User: The target is a thioesterase: MPNLLEGYPIVTEIPVAWGEMDALNHVNNVVYFRYFETARLDYFAGIGLMEEMQATQTGPVLSETSSRYRRPVTYPDKLLVGSRISELTGDSFVMEYKIVSQQQGAVTTSGTAKVVMFNFKQQKRASLSPSLVEKMVSMQPELAEFAVTTD
The starting nanobody, numbered sequentially along its chain, is: QVQLVESGGGMVQPGGSLRLSCAASGFTFSNSIMAWVRRAPGKGPEWVSTINSDGSRAYYADSVKGRFTISRDNAKNTLYLQMNSLKPEDTALYYCARLDVYFSRSLKLTFHYWGQGTQVTVSS

Structure prediction before any mutation:
């Protein structure tokens, strides 16, 4: 079978709960953002962001998020939620999500989140630390495409 | 003091293979993201491939994907590039590079190379 989550370094398995379905017998559209959030936190754990946030009072704030629905999801099911970083700046990054239904054997959903770094003590936007960026690039070597080659 | 010493280059016919090595010292190699960069005649540096610190993930320029394999041996502080199905356009001076991430006026990601490079020449 093709790898439907190729390019997604973090994959989060989420069982669908019966109560997540609405009156149309499909998972309600707002629930998918919770699936994205769970996957995002797994990615953050993989790069040590939560530990850095606790130590520095600087952490991620969501500024935008989106979801695109191709196929409805129903109970029972297990979802594989892939997460990756697709864009990186000095103080922000964009995450992309892809959901694969194990029941359907297909991609059902895609989504994005724009994440901005914020210092909660100073109440200001903050830069990504060099060490955090190194962990992001270690997770996703393709992010090194933002690097400049020097003599 | 950082030292990167490249070796394994040479002359080879199109379709041939070479394996480059890079001996690293003066920094914690096992904590570093490493890359290969090349300079073709008359051209500036071109990124070839990147490998993360434990060697579990790698990424390649489109021009070499499927033909080149980056790898590392952290016990020997050595970076490798296996080059197969070589083409004349692969002719270049190949450098081993370390990713540096630092803040100046903005966040910068930079591949730095310090060695003399190793020449790869692909011709009939």
């Amino acid at each position: 079978m093709p790898n439907l989550l190729e390019g997604y370094p973090i994959v989060t398995e989420i069982p669908v709960a019966w109560g997540e379905m609405d009156a149309l017998n499909h998972v309600n559209n707002v629930v998918y953002f919770r699936y994205f959030e769970t996957a995002r936190l797994d990615y953050f754990a993989g790069i040590g962001l939560m530990e850095e946030m606790q130590a520095t009072q600087t952490g991620p704030v969501l500024s935008e998020t989106s979801s695109r629905y191709r196929r409805p999801v129903t109970y029972p099911d297990k979802l594989l939620v892939g997460s990756r970083i697709s864009e990186l700046t000095g103080d922000s990054f964009v995450m992309e999500y892809k959901i694969v239904s194990q029941q359907q054997g297909a991609v059902t959903t895609s989504g994005t989140a724009k994440v901005v770094m914020f210092n909660f003590k100073q109440q200001k936007r903050a830069s990504l630390s060099p060490s955090l960026v190194e962990k992001m690039v270690s997770m996703q070597p393709e992010l090194a495409e933002f690097a400049v080659t020097t003599d | 003091q950082v030292q990167l010493v490249e070796s394994g280059g040479g002359m080879v016919q199109p379709g041939g293979s070479l394996r480059l090595s890079c001996a690293a010292s003066g920094f914690t190699f096992s904590n570093s993201i490493m890359a290969w960069v090349r300079r073709a005649p008359g051209k500036g540096p071109e990124w070839v491939s990147t490998i993360n610190s434990d060697g579990s993930r790698a990424y390649y320029a489109d021009s070499v994907k499927g033909r080149f394999t980056i790898s590392r041996d952290n016990a020997k502080n050595t970076l490798y590039l296996q080059m197969n199905s070589l083409k004349p356009e692969d002719t270049a001076l190949y450098y081993c590079a370390r990713l540096d991430v630092y803040f100046s006026r903005s966040l910068k990601l930079t591949f730095h190379y310090w060695g003399q490079g190793t020449q790869v020449t692909v011709s009939s």

Model: Every structure here is a computed model, and every effect on binding is predicted from those models rather than measured.

User: What happens with the binder mutations Asn52 to Arg and Ala58 to Val in CDR2, plus Leu107 to Asp in CDR3?

Model: They are expected to hurt, so the start remains the incumbent. Asn52 originally hydrogen-bonds to the backbone of target Ser138, Ala58 grazes target Pro141, and Leu107 rests against target Gly90, Pro130 and Val133. The variant cannot be placed reliably. A charge on that nonpolar patch is a plausible cause, but no mutation is isolated.

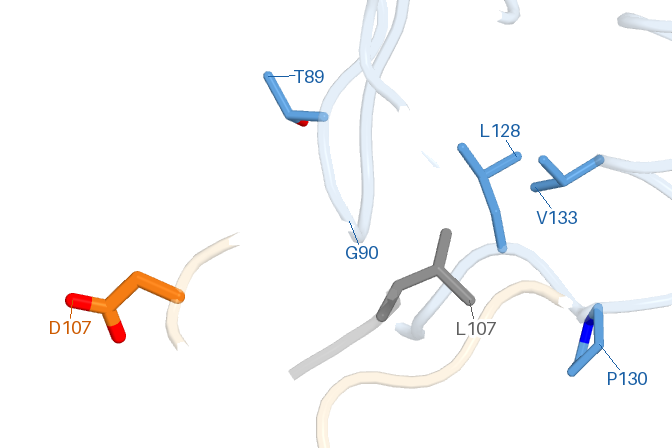
Leu107 to Asp, overlaid on the earlier pose, with the old side chain gray, the new one orange and target residues including Pro130 and Val133 blue. Here and below, any dashes link polar atoms that lie close in one sampled model; the discussion ignores those that don't recur across predictions.

User: And Thr110 to Tyr, in CDR3?

Model: This is also expected to hurt. The threonine only skims target Ala147, Val148 and Thr150. With tyrosine the binding geometry is uncertain, so the contacts offer no explanation.

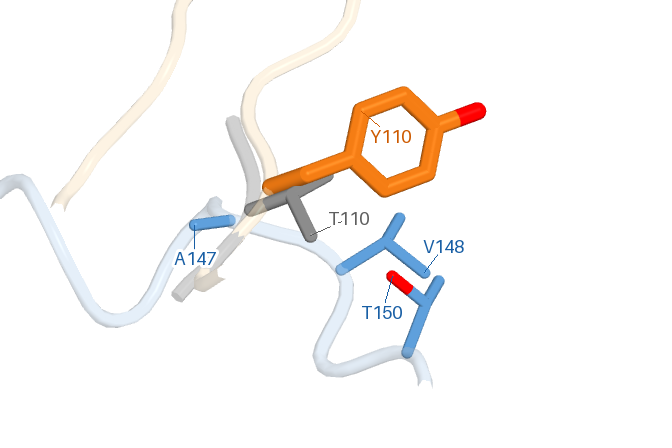
Thr110 to Tyr beside target Ala147, Val148 and Thr150.

User: What about Leu99 to Ile, in the same loop?

Model: The swap is expected to hurt. Leucine sits against target Val137, while isoleucine gives no dependable complex. Since the two are equally large, shape probably matters: isoleucine branches closer to the backbone.

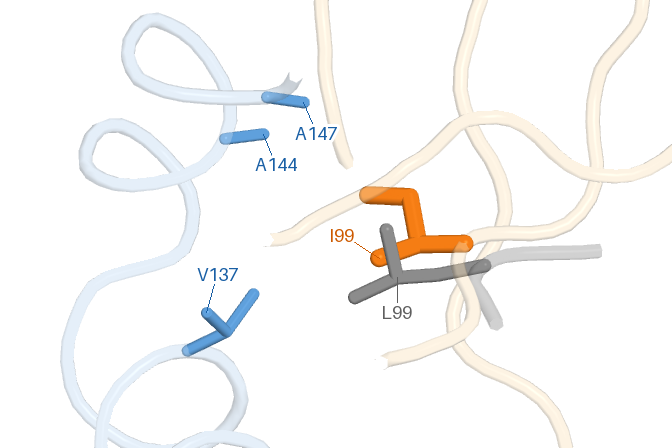
Leu99 to Ile with target Val137, Ala144 and Ala147.

User: How do Val101 to Pro, Phe103 to Ile and Thr110 to Tyr fare together?

Model: This CDR3 combination is expected to hurt. In the incumbent, Val101 covers target Pro130, Val133 and Glu134 on a helix, and Phe103 brushes target Ser127. The variant has no trustworthy placement. Proline could distort the loop, but the tyrosine is already unfavorable alone, so the blame cannot be divided.

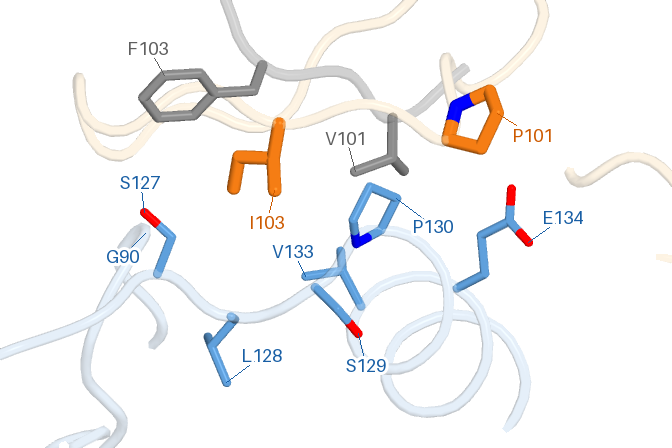
Val101 to Pro and Phe103 to Ile near target Ser127, Pro130, Val133 and Glu134.

User: And Phe103 to Ile alone?

Model: It is expected to help greatly, and this variant becomes the incumbent. Where phenylalanine hardly reaches target Ser127, isoleucine nestles against target Leu128, Ser129 and Pro130, suggesting that a compact, branched side chain fits better where the loop meets the helix. Nearby, binder Leu107 trades target Gly90 and Pro130 for Leu88 and Thr89, and binder Leu109 trades target Val133 for Ala144.

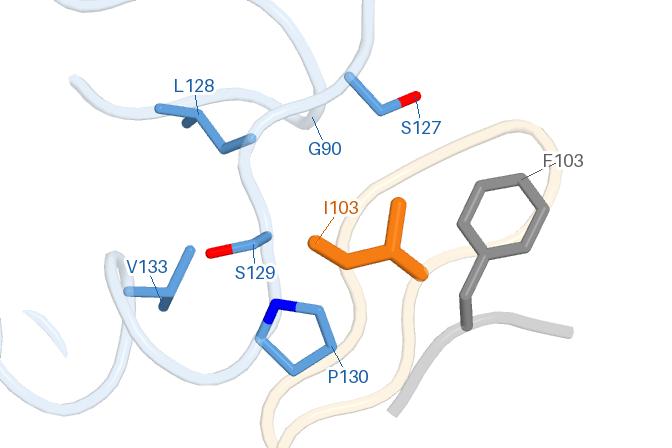
Phe103 to Ile with target Ser127, Leu128, Ser129 and Pro130.

User: What does His112 to Asp do in CDR3?

Model: It is expected to hurt badly. Histidine leans on target Thr150, whereas aspartate makes no lasting contact. The binder's framework residues Val37 and Pro45 also slide from target Thr149 to Val148, joined there by binder Trp47. The histidine may help keep this target strand aligned.

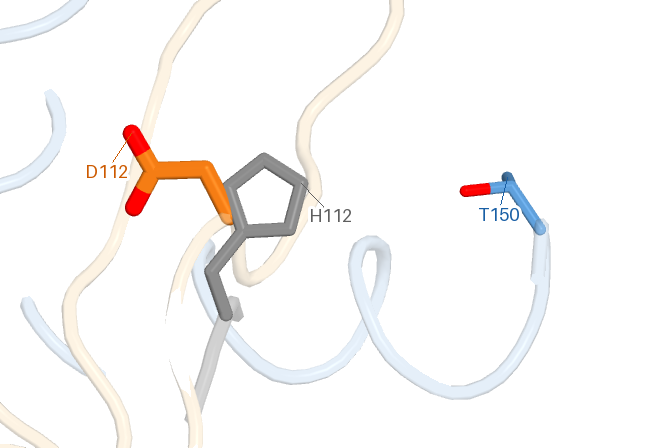
His112 to Asp beside target Thr150.

User: How about Leu107 to Asn?

Model: That is expected to hurt severely. The incumbent's leucine contacts target Leu88, Thr89 and Val133, and with asparagine no convincing arrangement emerges. This largely nonpolar patch seems to need a hydrophobic partner, which also fits the earlier variant containing aspartate here.

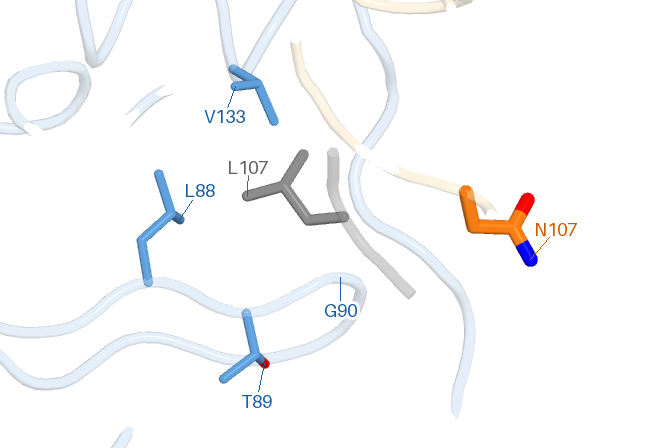
Leu107 to Asn, overlaid on the earlier pose, with target Leu88, Thr89, Gly90 and Val133.

User: And Arg105 to Pro, also in CDR3?

Model: Proline is expected to help, and it is carried forward. Arginine has no stable contact, and proline only grazes target Gly90 and Ser127. Such light contact explains little; proline may instead steady the loop in a suitable bend.

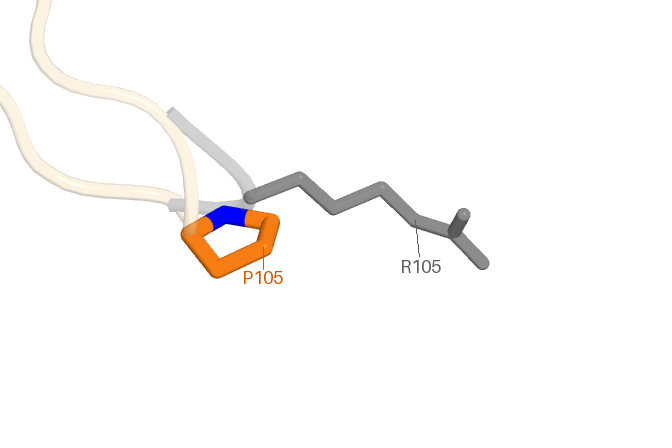
Arg105 to Pro, with no target residue close enough to draw.

User: What does Thr110 to Tyr do on this incumbent?

Model: Little change is expected, so threonine stays. It now lies against target Thr150, and tyrosine adds target Val148 without evident benefit. The same mutation is unfavorable in the starting design, so its effect appears to depend on the rest of the loop.

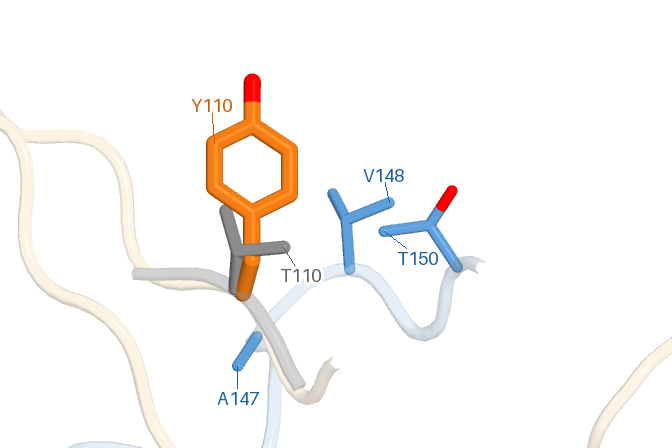
Thr110 to Tyr with target Ala147, Val148 and Thr150.

User: What about Asn52 to Tyr, Ile103 to Leu and Leu109 to Lys?

Model: Together they are expected to hurt greatly, and the variant's position on the target is unresolved. Tyrosine removes the amide available to bond with target Ser138, and leucine reshapes the side chain facing target Leu128 through Pro130. Binder Leu109, in CDR3, normally covers target Ala144 and Ala147 while its backbone pairs with target Val148, a setting that probably suits a charged lysine poorly. Any of the three could be responsible.

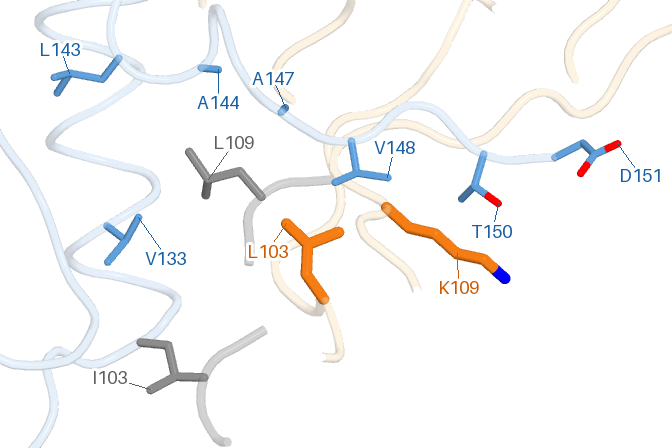
Ile103 to Leu and Leu109 to Lys, overlaid on the earlier pose, with target Val133, Ala144, Ala147 and Val148.

User: And Ile33 to Thr in CDR1, with Leu99 to Val and Tyr113 to Phe in CDR3?

Model: This set is expected to hurt substantially. In the incumbent, Ile33 lies across target Glu134, Val137 and Ser138, sharing Val137 with binder Leu99. Binder Tyr113 meets target Thr149 through Asp151 and forms a backbone hydrogen bond with Thr150. No reliable model of the variant complex results. Shrinking both side chains around target Val137 may leave it poorly covered, though the lost tyrosine hydroxyl could also matter.

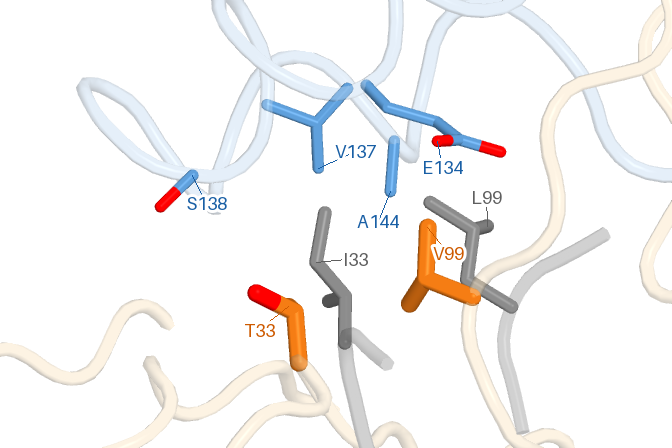
Ile33 to Thr and Leu99 to Val with target Glu134, Val137, Ser138 and Ala144.

User: How does Thr50 to Ala fare in CDR2?

Model: Alanine is expected to hurt a great deal. Threonine presses against target Pro141, while alanine loses that contact and only skims target Ala144. Binder Leu109 also comes away from Ala144. The smaller side chain likely leaves a gap.

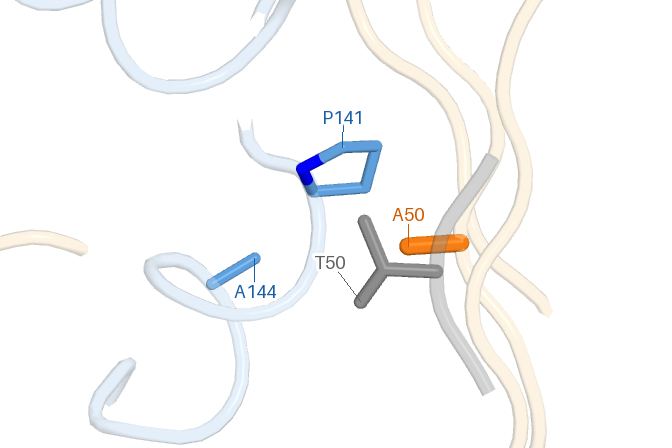
Thr50 to Ala with target Pro141 and Ala144.

User: What about Asn31 to Asp in CDR1, with Ala58 to Thr and Thr110 to Tyr?

Model: The expected effect is about neutral, and the incumbent stands. Binder position 31 makes no steady contact either way, position 58 still just brushes target Pro141, and Tyr110 again adds target Val148. Binder Tyr59 gains a hydrogen bond to target Glu145, so extra contacts need not improve predicted binding.

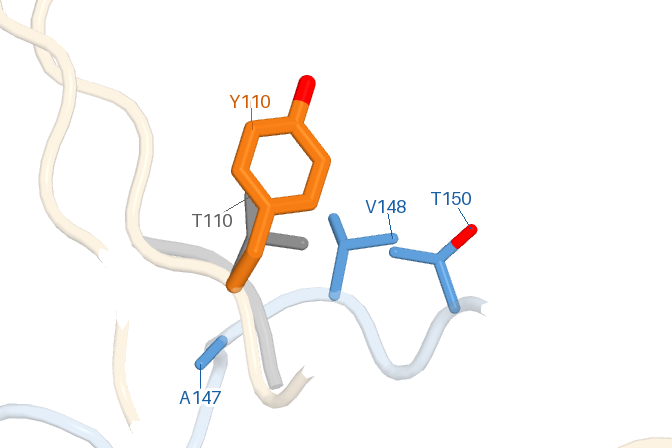
Thr110 to Tyr near target Ala147, Val148 and Thr150.

User: And Ser53 to Tyr, Ala58 to Thr and Tyr59 to Phe, all in CDR2?

Model: These are expected to help, and all three enter the incumbent. Serine scarcely reaches target Ser138, whereas tyrosine lies against both Glu134 and Ser138 on that helix. Binder Phe59 keeps its predecessor's contacts with target Pro141, Glu142 and Glu145, and Thr58 remains peripheral. Elsewhere, binder Phe111 gains target Thr149, and binder Trp47 loses target Glu145. The broader surface of Tyr53 is a reasonable explanation, but no variant tests it alone.

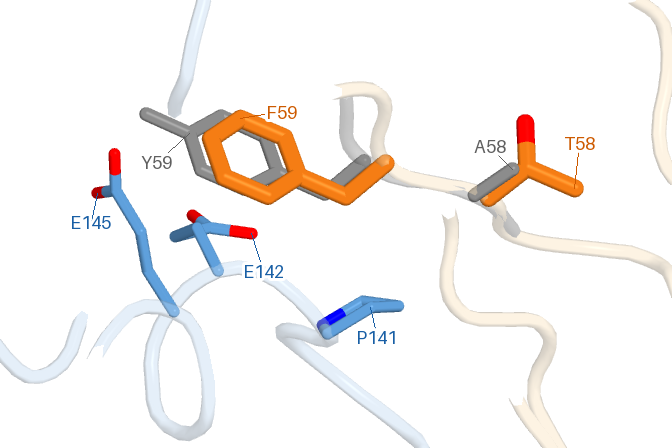
Tyr59 to Phe and Ala58 to Thr with target Pro141, Glu142 and Glu145.

User: What does Thr58 to Gln do?

Model: It is expected to make little difference, so threonine is kept. Both residues merely graze target Pro141, which suggests this side chain contributes little. Binder Arg57 gains a hydrogen bond to the backbone of target Pro9 without apparent benefit.

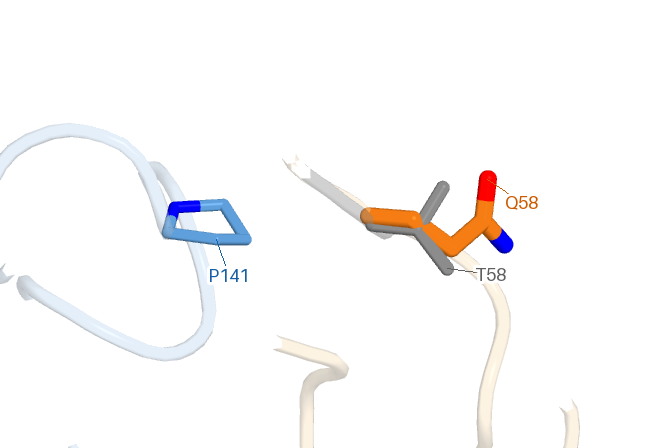
Thr58 to Gln beside target Pro141.

User: Which design is best overall?

Model: The one carrying Ser53 to Tyr, Ala58 to Thr, Tyr59 to Phe, Phe103 to Ile and Arg105 to Pro. Together these are expected to help greatly relative to the start, and the interface is modelled with confidence. Its sequence is: QVQLVESGGGMVQPGGSLRLSCAASGFTFSNSIMAWVRRAPGKGPEWVSTINYDGSRTFYADSVKGRFTISRDNAKNTLYLQMNSLKPEDTALYYCARLDVYISPSLKLTFHYWGQGTQVTVSS

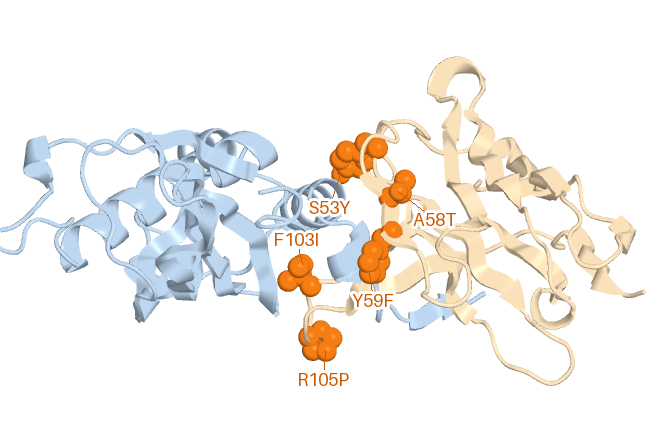
The whole final complex, with the target pale blue, the binder pale orange and side chains that differ from the start as orange spheres.

User: What does this target want from a binder?

Model: The predictions favor nonpolar cover for the target helix from Pro130 to Ser138, supplied by binder Ile33, Leu99 and Val101. Beside them, they favor compact Ile103 against target Ser129 and Pro130, hydrophobic Leu107 against target Leu88, Thr89 and Val133, and proline at binder position 105.

They also favor strand pairing, with the backbones of binder Leu109, Phe111 and Tyr113 hydrogen-bonding along target Val148 to Thr150, supported by binder His112. In CDR2, the preferred design sets Thr50, Arg57 and aromatic Phe59 around target Pro141, with the hydrogen-bonding Asn52 and aromatic Tyr53 at target Ser138. Binder position 58 appears tolerant.

The predictions argue against a polar residue at binder position 107, aspartate at 112, alanine at 50 and isoleucine at 99, while tyrosine at 110 is neutral at best. Threonine at 33, bulky replacements at 52, proline at 101 and lysine at 109 are suspect too, though only on the evidence of combined mutations.